# Substitutions in a nanobody against a cold shock domain protein

The target was a cold shock domain-containing protein from Pedobacter endophyticus: MIRKQHYENYLEPGAFMAFYAKQMRLGKIKMVDTSKGIGFIEDENEQDIAFCLENTNDSLYAGDKVAFEIVLGEHGLMATNIKQI

The starting binder was a 120-residue nanobody: QVQLQESGGGLVQPGGSLRLSCTASESIRRLFAMGWYRQISGKERELVARIFLAKGRTDYSDSVKGRFTITRDNTKNTVYLQMNSLKRGDTAVYYCNALKIEGPSLPDIWGQGTQVTVSS

Predicted starting complex, target first:
Amino acid sequence: MIRKQHYENYLEPGAFMAFYAKQMRLGKIKMVDTSKGIGFIEDENEQDIAFCLENTNDSLYAGDKVAFEIVLGEHGLMATNIKQI
Amino acid sequence: QVQLQESGGGLVQPGGSLRLSCTASESIRRLFAMGWYRQISGKERELVARIFLAKGRTDYSDSVKGRFTITRDNTKNTVYLQMNSLKRGDTAVYYCNALKIEGPSLPDIWGQGTQVTVSS
């Protein structure tokens, strides 16, 4: 159903993505440091992307396969909306 | 390299209060977190309080919850630790700590430490 896939955007899909590079990426949890509240995902290009533990809903462990989005913050690129797959 | 300057330590009676300050040499908006550790004589350095600088969430050790409050002032690049209801067991060197994401790592950045002594 085309309507279900597209009507979640307030604009045409391309226009919604124009302000931020919002992408669903695949990766693997490389490490989680609960004492510092941070983790790292190794993406498909073997690059590490940081994420805040406070922005996750699930317990994540090294080796877990995940889908995630990238956002640009003041600390640089961060992973968000992380889902185990 | 980010540098941290602490102030506000000293001698105080049990039940008293002190406020520690830690000023960073660059905008704290670019730091992942700032906080305070302490080293009680004869023990390892332990986390006291931390603030995550994007959304302002705070974490406290159980021994200080309800007595200590960590706050920030982005315009002064400063984090504060308000310490109330001080106990003799709070006597320690207090270290400011900052975490800055540097590629795949999150190195600790430390201040020089400031002594807090709680004694009657």
């Amino acid at each position: 159903m085309i309507r279900k896939q597209h009507y979640e955007n307030y604009l045409e899909p391309g226009a919604f993505m124009a302000f931020y590079a919002k992408q669903m990426r695949l990766g693997k949890i490389k490490m989680v440091d609960t004492s510092k509240g941070i983790g790292f995902i190794e993406d498909e290009n073997e690059q590490d992307i940081a994420f805040c533990l406070e922005n996750t809903n699930d317990s994540l462990y090294a080796g877990d396969k995940v889908a995630f989005e990238i956002v640009l913050g003041e600390h640089g690129l961060m992973a968000t909306n992380i889902k185990q797959i | 390299q980010v540098q941290l300057q602490e102030s506000g330590g000293g001698l105080v009676q049990p039940g008293g209060s002190l406020r520690l300050s830690c000023t960073a040499s660059e905008s704290i908006r670019r730091l992942f977190a700032m906080g305070w550790y302490r080293q009680i004589s004869g023990k390892e350095r332990e986390l006291v309080a931390r603030i995550f600088l994007a959304k302002g969430r705070t974490d406290y050790s159980d021994s200080v919850k309800g007595r200590f409050t960590i706050t920030r002032d982005n315009t002064k690049n400063t984090v504060y630790l308000q310490m109330n209801s001080l106990k003799r067991g709070d006597t320690a060197v207090y270290y400011c700590n900052a975490l800055k994401i540097e590629g795949p790592s999150l190195p600790d950045i430390w201040g020089q430490g400031t002594q807090v002594t709680v004694s009657s």

The target site combined a strand surface bearing Ile38, Phe40, Asp48 and Met78 with loops bearing Lys36, Glu54, Glu74 and His75. All three binder CDR loops reached it. Numbering is sequential along each chain rather than by an antibody scheme.

All structures and binding effects here were computed, and none was measured. Each design was made from, and compared with, the best so far, called the working design.

## Glycine 103 to proline, proline 107 to glutamate

In CDR3, Gly103 grazed target Phe40, while Pro107 made no lasting contact. Set against the starting binder, this design was predicted to bind better, and it became the working design.

Pro103 packed on target Phe40 and Asp48, while Glu107 stayed clear and binder Leu106 lost its backbone hydrogen bond to target Lys36. Proline may have added surface and stiffened the loop, though neither substitution was tested alone.

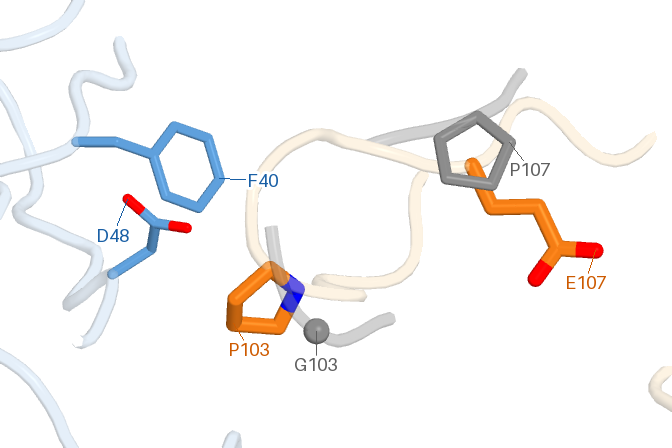
Glycine 103 to proline and proline 107 to glutamate, with old side chains gray, new ones orange, and target Phe40 and Asp48 blue. Only one of the repeated predictions is pictured each time, with dashes for its possible hydrogen bonds; the text goes by what most predictions agree on, which may be fewer bonds.

## Alanine 33 to leucine

Ala33, in CDR1, had no steady target contact. The binder with leucine was predicted to fall far short of the working design. It had no reliable pose, perhaps because these particular neighbours could not accommodate a larger side chain.

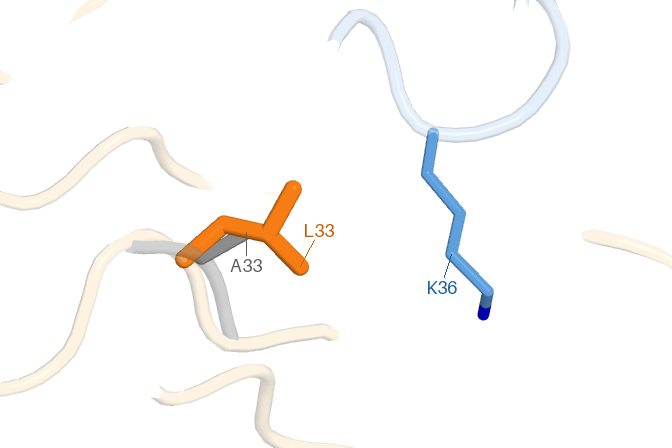
Alanine 33 to leucine, with target Lys36.

## Arginine 29 to valine, leucine 106 to tyrosine

Arg29 in CDR1 rested on target Glu74, and Leu106 in CDR3 on target Lys36 and Ile38. Swapping in both left predicted binding about the same, and neither was kept.

Those contacts survived, and Tyr106 added a hydrogen bond to target Asp33. However, binder Ile101 left target Ile38 and Pro103 left target Asp48, so gains and losses may have cancelled.

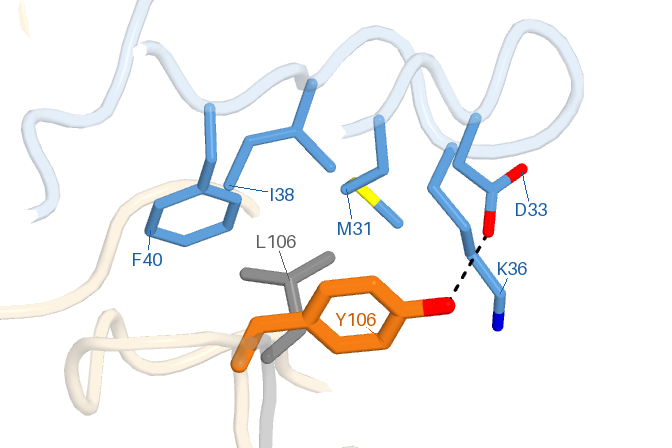
Leucine 106 to tyrosine, with target Asp33, Lys36 and Ile38.

## Arginine 30 to leucine, isoleucine 101 to glutamine

Arg30 in CDR1 brushed target Glu74 and His75. Ile101 in CDR3 lay against target Ile38, Phe40, Ala50, His75 and Met78. With both substitutions included, the binder was expected to underperform the working design badly.

No dependable pose emerged. A polar amide probably suited that largely hydrophobic patch poorly, although Leu30 may have contributed.

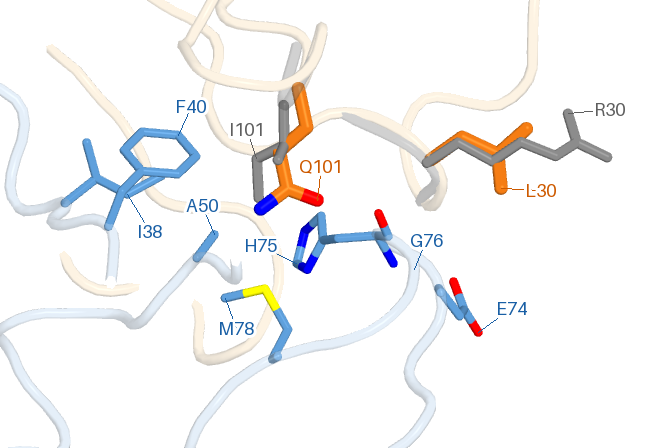
Isoleucine 101 to glutamine and arginine 30 to leucine, laid onto the earlier pose, with target Ile38, Phe40, His75 and Met78.

## Arginine 29 to proline, phenylalanine 52 to tyrosine

Arg29 touched target Glu74, and Phe52 in CDR2 packed on target Lys36. Per the model, the pair probably left affinity about unchanged, so the working design stood.

Pro29 lost the contact, while binder Arg30 and Ala54 settled against target His75. Tyr52 still packed on the lysine, presumably because it retained the aromatic ring.

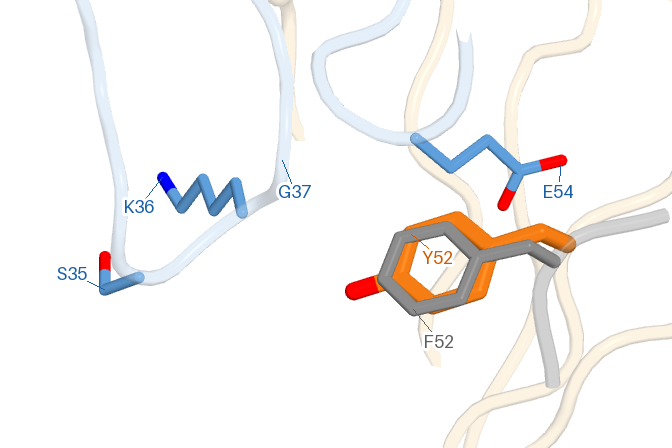
Phenylalanine 52 to tyrosine, with target Ser35, Lys36 and Gly37.

## Phenylalanine 32 to leucine

Phe32, in CDR1, covered target Gly37, Ile38 and Cys52. Against the working design, leucine was predicted to make a poorer binder.

Leu32 only skimmed target Lys36, Ile38 and His75. Binder Lys55 also lost its hydrogen bond to target Asn55, and Arg57 its salt bridge to target Glu54. The broad ring apparently filled space that leucine could not.

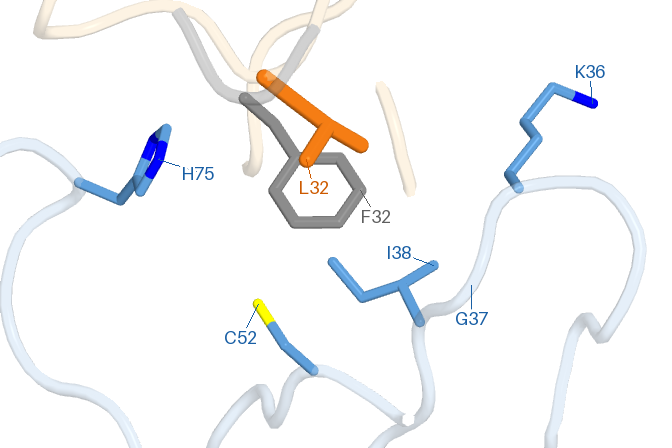
Phenylalanine 32 to leucine, with target Gly37, Ile38 and Cys52.

## Isoleucine 101 to valine, serine 105 to asparagine

Ile101 occupied the target's hydrophobic patch, and Ser105, also in CDR3, grazed target Phe40. This design's computed binding proved inferior to the working design's.

Val101 retained only target Ala50, while Asn105 remained marginal. The shorter valine probably could not span the patch, though the substitutions were not separated.

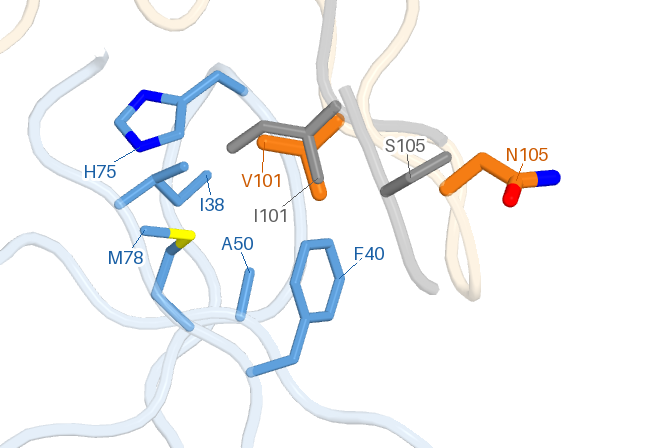
Isoleucine 101 to valine and serine 105 to asparagine, with target Ile38, Phe40, Ala50 and Met78.

## Aspartate 108 to leucine

Asp108, in CDR3, formed a salt bridge with target Lys36. The binder with leucine was predicted to trail the working design by a wide margin.

It could not be placed with confidence. Leucine cannot pair with a positive charge, so the lost bridge was the likely cause.

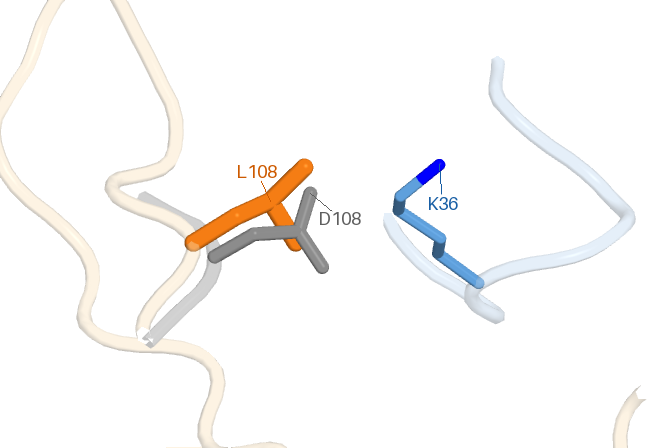
Aspartate 108 to leucine, with target Lys36.

## Phenylalanine 52 to leucine, proline 104 to aspartate

Phe52 lay on target Lys36, and Pro104 in CDR3 on target Asp48. Swapping in both gave a far weaker predicted binder, with no trustworthy pose.

Asp104 would have brought a negative charge beside target Asp48 and loosened the loop, while Leu52 removed a ring from the lysine. Either could have been responsible.

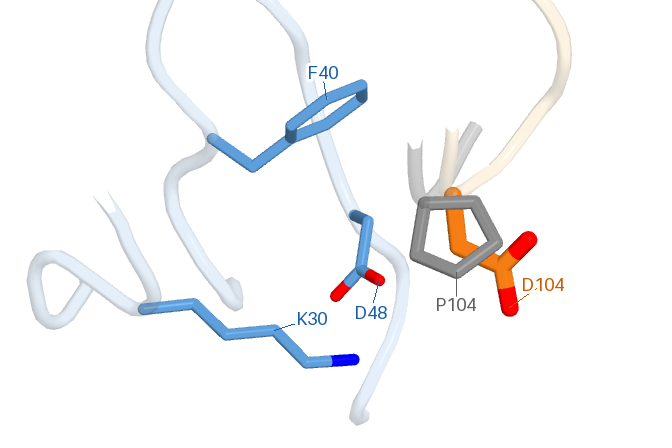
Proline 104 to aspartate, with target Lys30, Phe40 and Asp48.

## Alanine 54 to proline, isoleucine 101 to methionine

Ala54 in CDR2 lightly touched target His75, and Ile101 sat on the hydrophobic patch. Carrying both substitutions, the binder was expected to do far worse than the working design.

Its placement was uncertain. Flexible methionine may have fitted less well than branched isoleucine, or proline may have distorted CDR2.

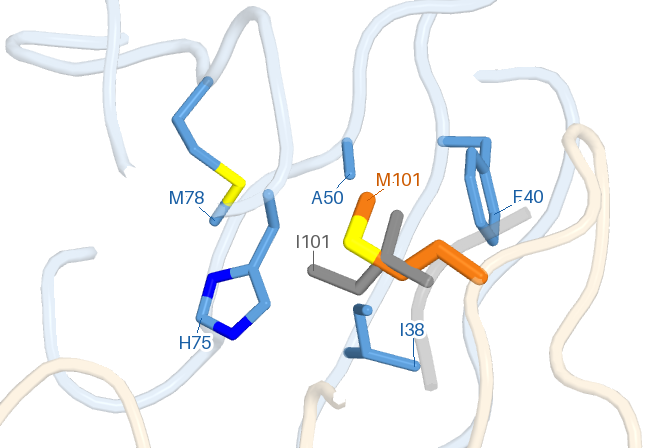
Isoleucine 101 to methionine, with target Ile38, Phe40, Ala50 and Met78.

## Arginine 57 to threonine

Arg57, in CDR2, made a salt bridge with target Glu54. In the model, threonine probably lowered affinity. Thr57 scarcely reached the glutamate, suggesting that arginine's length and charge were useful here.

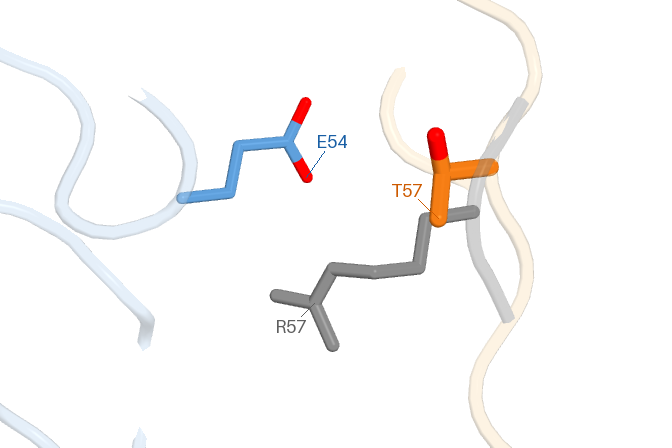
Arginine 57 to threonine, with target Glu54.

## Arginine 29 to serine

Arg29 packed on target Glu74. Relative to the working design, serine was predicted to weaken binding.

Ser29 did form a hydrogen bond to the glutamate. Since designs with valine or proline had held level, lost charge seemed an insufficient explanation, and the contacts offered no clear alternative.

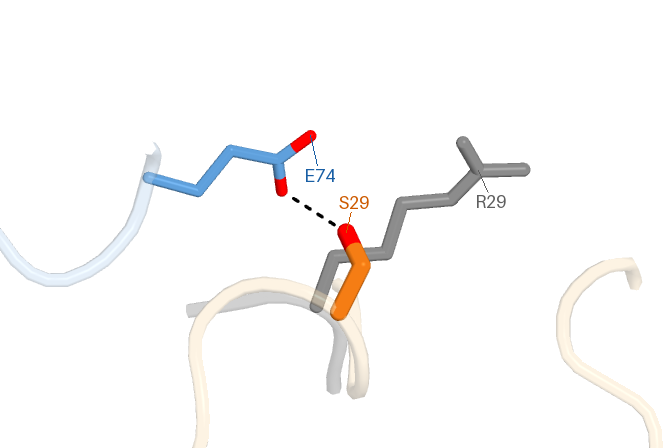
Arginine 29 to serine, with target Glu74.

## Leucine 31 to arginine, arginine 50 to aspartate

Leu31 in CDR1 made a backbone hydrogen bond to target His75, and Arg50 in CDR2 brushed target Ser35 and Lys36. Beside the working design, this one was computed to be far inferior.

No convincing pose was found, although aspartate might have been expected to suit the lysine. Either substitution may have disturbed the binder's own loop packing.

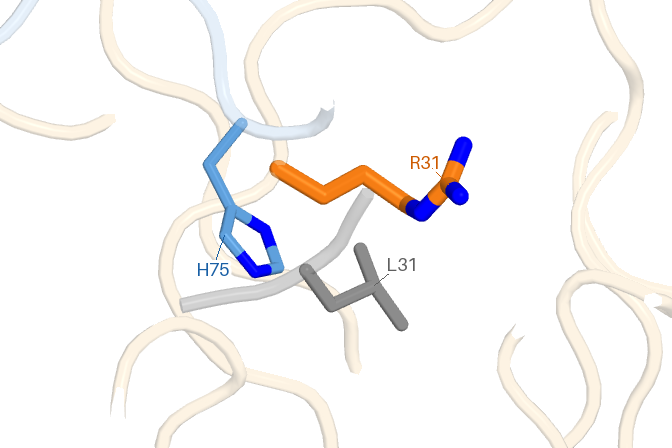
Leucine 31 to arginine, with target His75.

## Arginine 29 to glycine, arginine 50 to threonine

Arg29 rested on target Glu74, while Arg50 lay at the edge of target Ser35 and Lys36. The binder with both substitutions was predicted to underperform severely, and its pose was unresolved.

Glycine may have loosened CDR1. Alternatively, Arg50 mattered more than its light contacts suggested, since both designs replacing it fared badly.

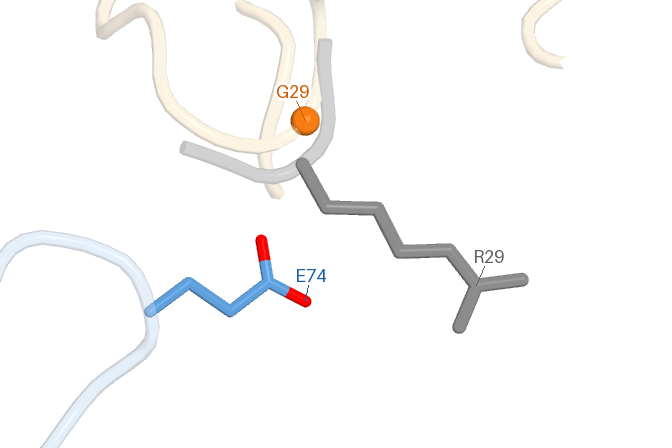
Arginine 29 to glycine, with target Glu74.

## Arginine 29 to tyrosine, phenylalanine 32 to valine

Arg29 contacted target Glu74, and Phe32 covered target Gly37, Ile38 and Cys52. Swapping in this pair left a much weaker predicted binder without a settled pose.

Valine is smaller than the leucine already tried at 32, so lost packing was plausible, but Tyr29 could not be excluded.

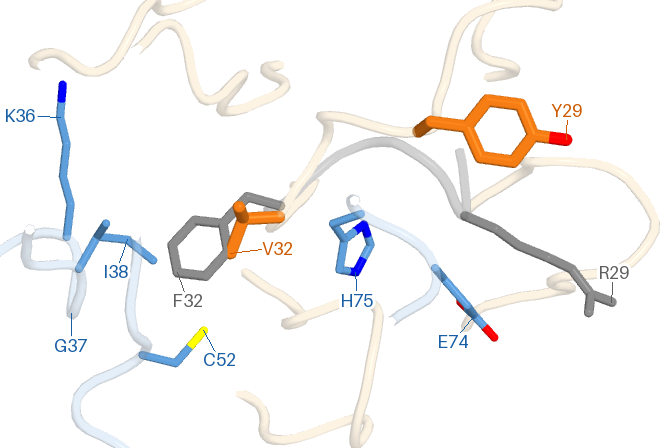
Phenylalanine 32 to valine and arginine 29 to tyrosine, with target Gly37, Ile38, Cys52 and Glu74.

## Leucine 99 to glutamate, glutamate 102 to arginine

In CDR3, Leu99 packed on target Lys36, and Glu102 had no persistent contact. With both substitutions included, the binder was expected to outbind the working design, and it took over that role.

Glu99 formed a salt bridge with the lysine, while Arg102 stayed off the target. Binder Phe32 gained packing on target Lys36 and left Cys52, Arg50 came close to the like-charged lysine, and Arg57 lost its bridge to target Glu54. The new charge pair was the likeliest benefit, though it was not isolated.

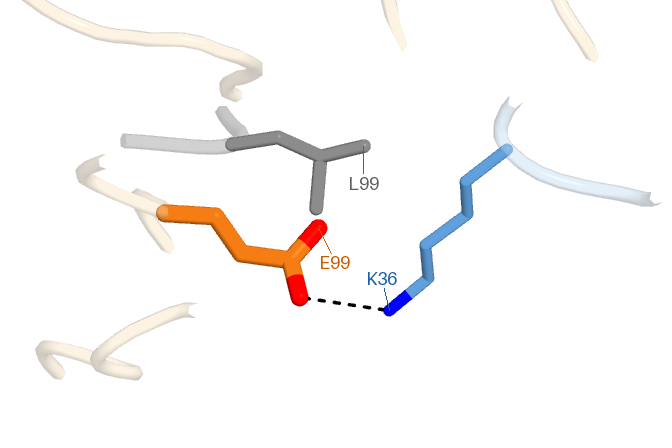
Leucine 99 to glutamate, with target Lys36.

## Leucine 31 to isoleucine, proline 104 to phenylalanine

Leu31 now only grazed target His75, and Pro104 packed on target Lys30 and Asp48. According to the model, the pair probably lowered affinity sharply.

Ile31 remained marginal, while Phe104 additionally reached target Phe40 and Glu42. However, the pose shifted, and binder Phe32 and Phe52 both came off target Lys36. The bulky ring may have won its contacts by displacing the binder, although Ile31 may have contributed.

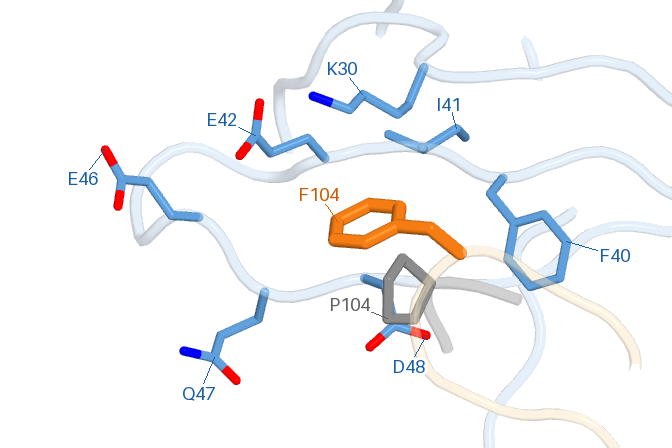
Proline 104 to phenylalanine, with target Lys30, Phe40, Glu42 and Asp48.

## Alanine 33 to leucine

Ala33 still made no steady contact, and the binder now carried Glu99 and Arg102. Against the working design, leucine was predicted to make a far better binder, and it was carried forward.

Leu33 packed on target Lys36, presumably along the hydrocarbon part of its side chain. The same substitution had been strongly unfavorable before, so its value depended on the changes at 99 and 102. Perhaps Leu99 had competed for that space, whereas Glu99 held the lysine conveniently in place.

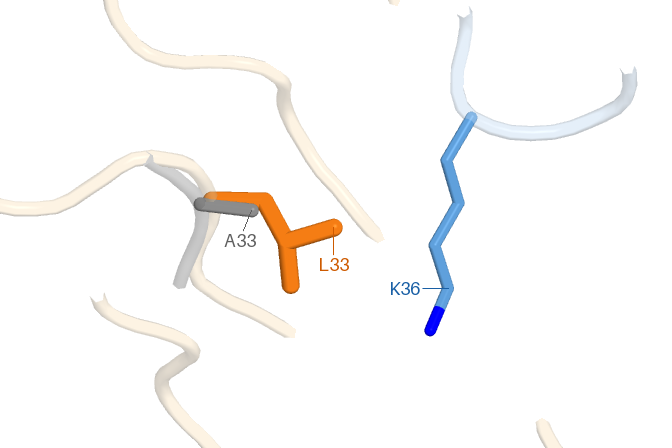
Alanine 33 to leucine, with target Lys36.

## Phenylalanine 32 to leucine, proline 103 to tyrosine

Phe32 packed on target Lys36 and Ile38, and Pro103 on target Phe40 and Asp48. Set against the working design, this one was predicted to bind far worse, and it was dropped.

It had no reliable pose. Leucine at 32 had already been unfavorable alone, and tyrosine may have added crowding and cost CDR3 some rigidity.

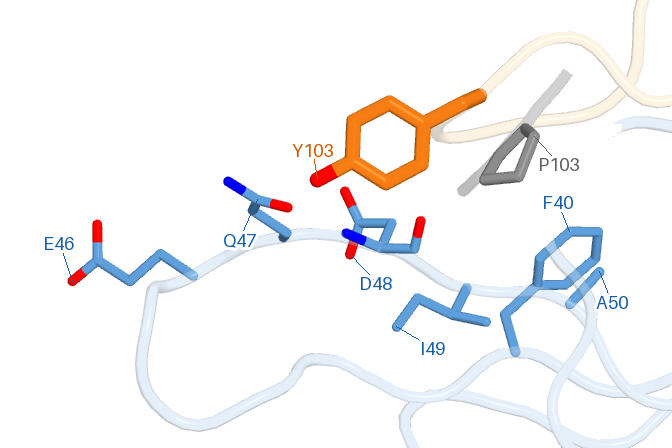
Proline 103 to tyrosine, laid onto the earlier pose, with target Phe40, Asp48 and Ala50.

## The final design

The best design overall carried Leu33, Glu99, Arg102, Pro103 and Glu107: QVQLQESGGGLVQPGGSLRLSCTASESIRRLFLMGWYRQISGKERELVARIFLAKGRTDYSDSVKGRFTITRDNTKNTVYLQMNSLKRGDTAVYYCNAEKIRPPSLEDIWGQGTQVTVSS

It was predicted to bind far better than the starting binder, with a confidently modelled interface.

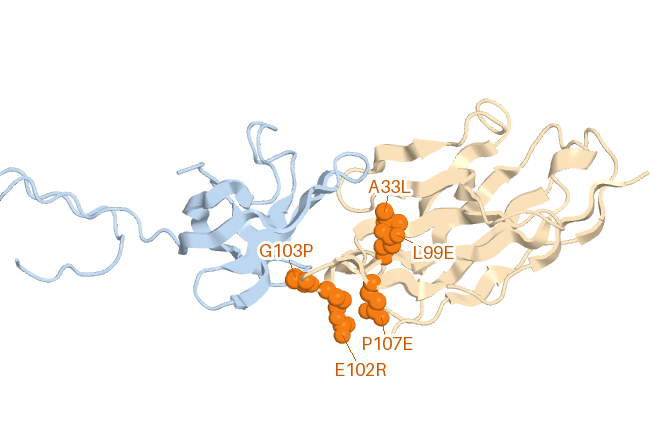
The final complex, with the target pale blue, the binder pale orange, and side chains that differ from the start as orange spheres.

## What this target wants from a binder

The predictions favored surrounding target Lys36 with both charge and packing. Binder Glu99 supplied a salt bridge, while Phe32, Leu33 and Phe52 lay against the lysine. Leu33 helped only once Glu99 and Arg102 were present. Asp108, an earlier partner of the lysine, was best retained, and so, less certainly, was Arg50 despite its like charge.

On the strands, the predictions favored close-fitting nonpolar side chains: Ile101 on target Ile38, His75 and Met78, with Phe32 and Leu106 also on Ile38. Compact prolines at 103 and 104 covered target Phe40, Asp48 and Lys30. Long basic CDR2 residues suited target Glu54, which paired first with binder Arg57 and finally with Lys55.

The predictions argued against smaller side chains at 32, leucine at 108, threonine at 57 and serine at 29. From paired substitutions only, they also discouraged replacing Ile101 or either proline. Extra contacts were not enough when the packing around target Lys36 was lost.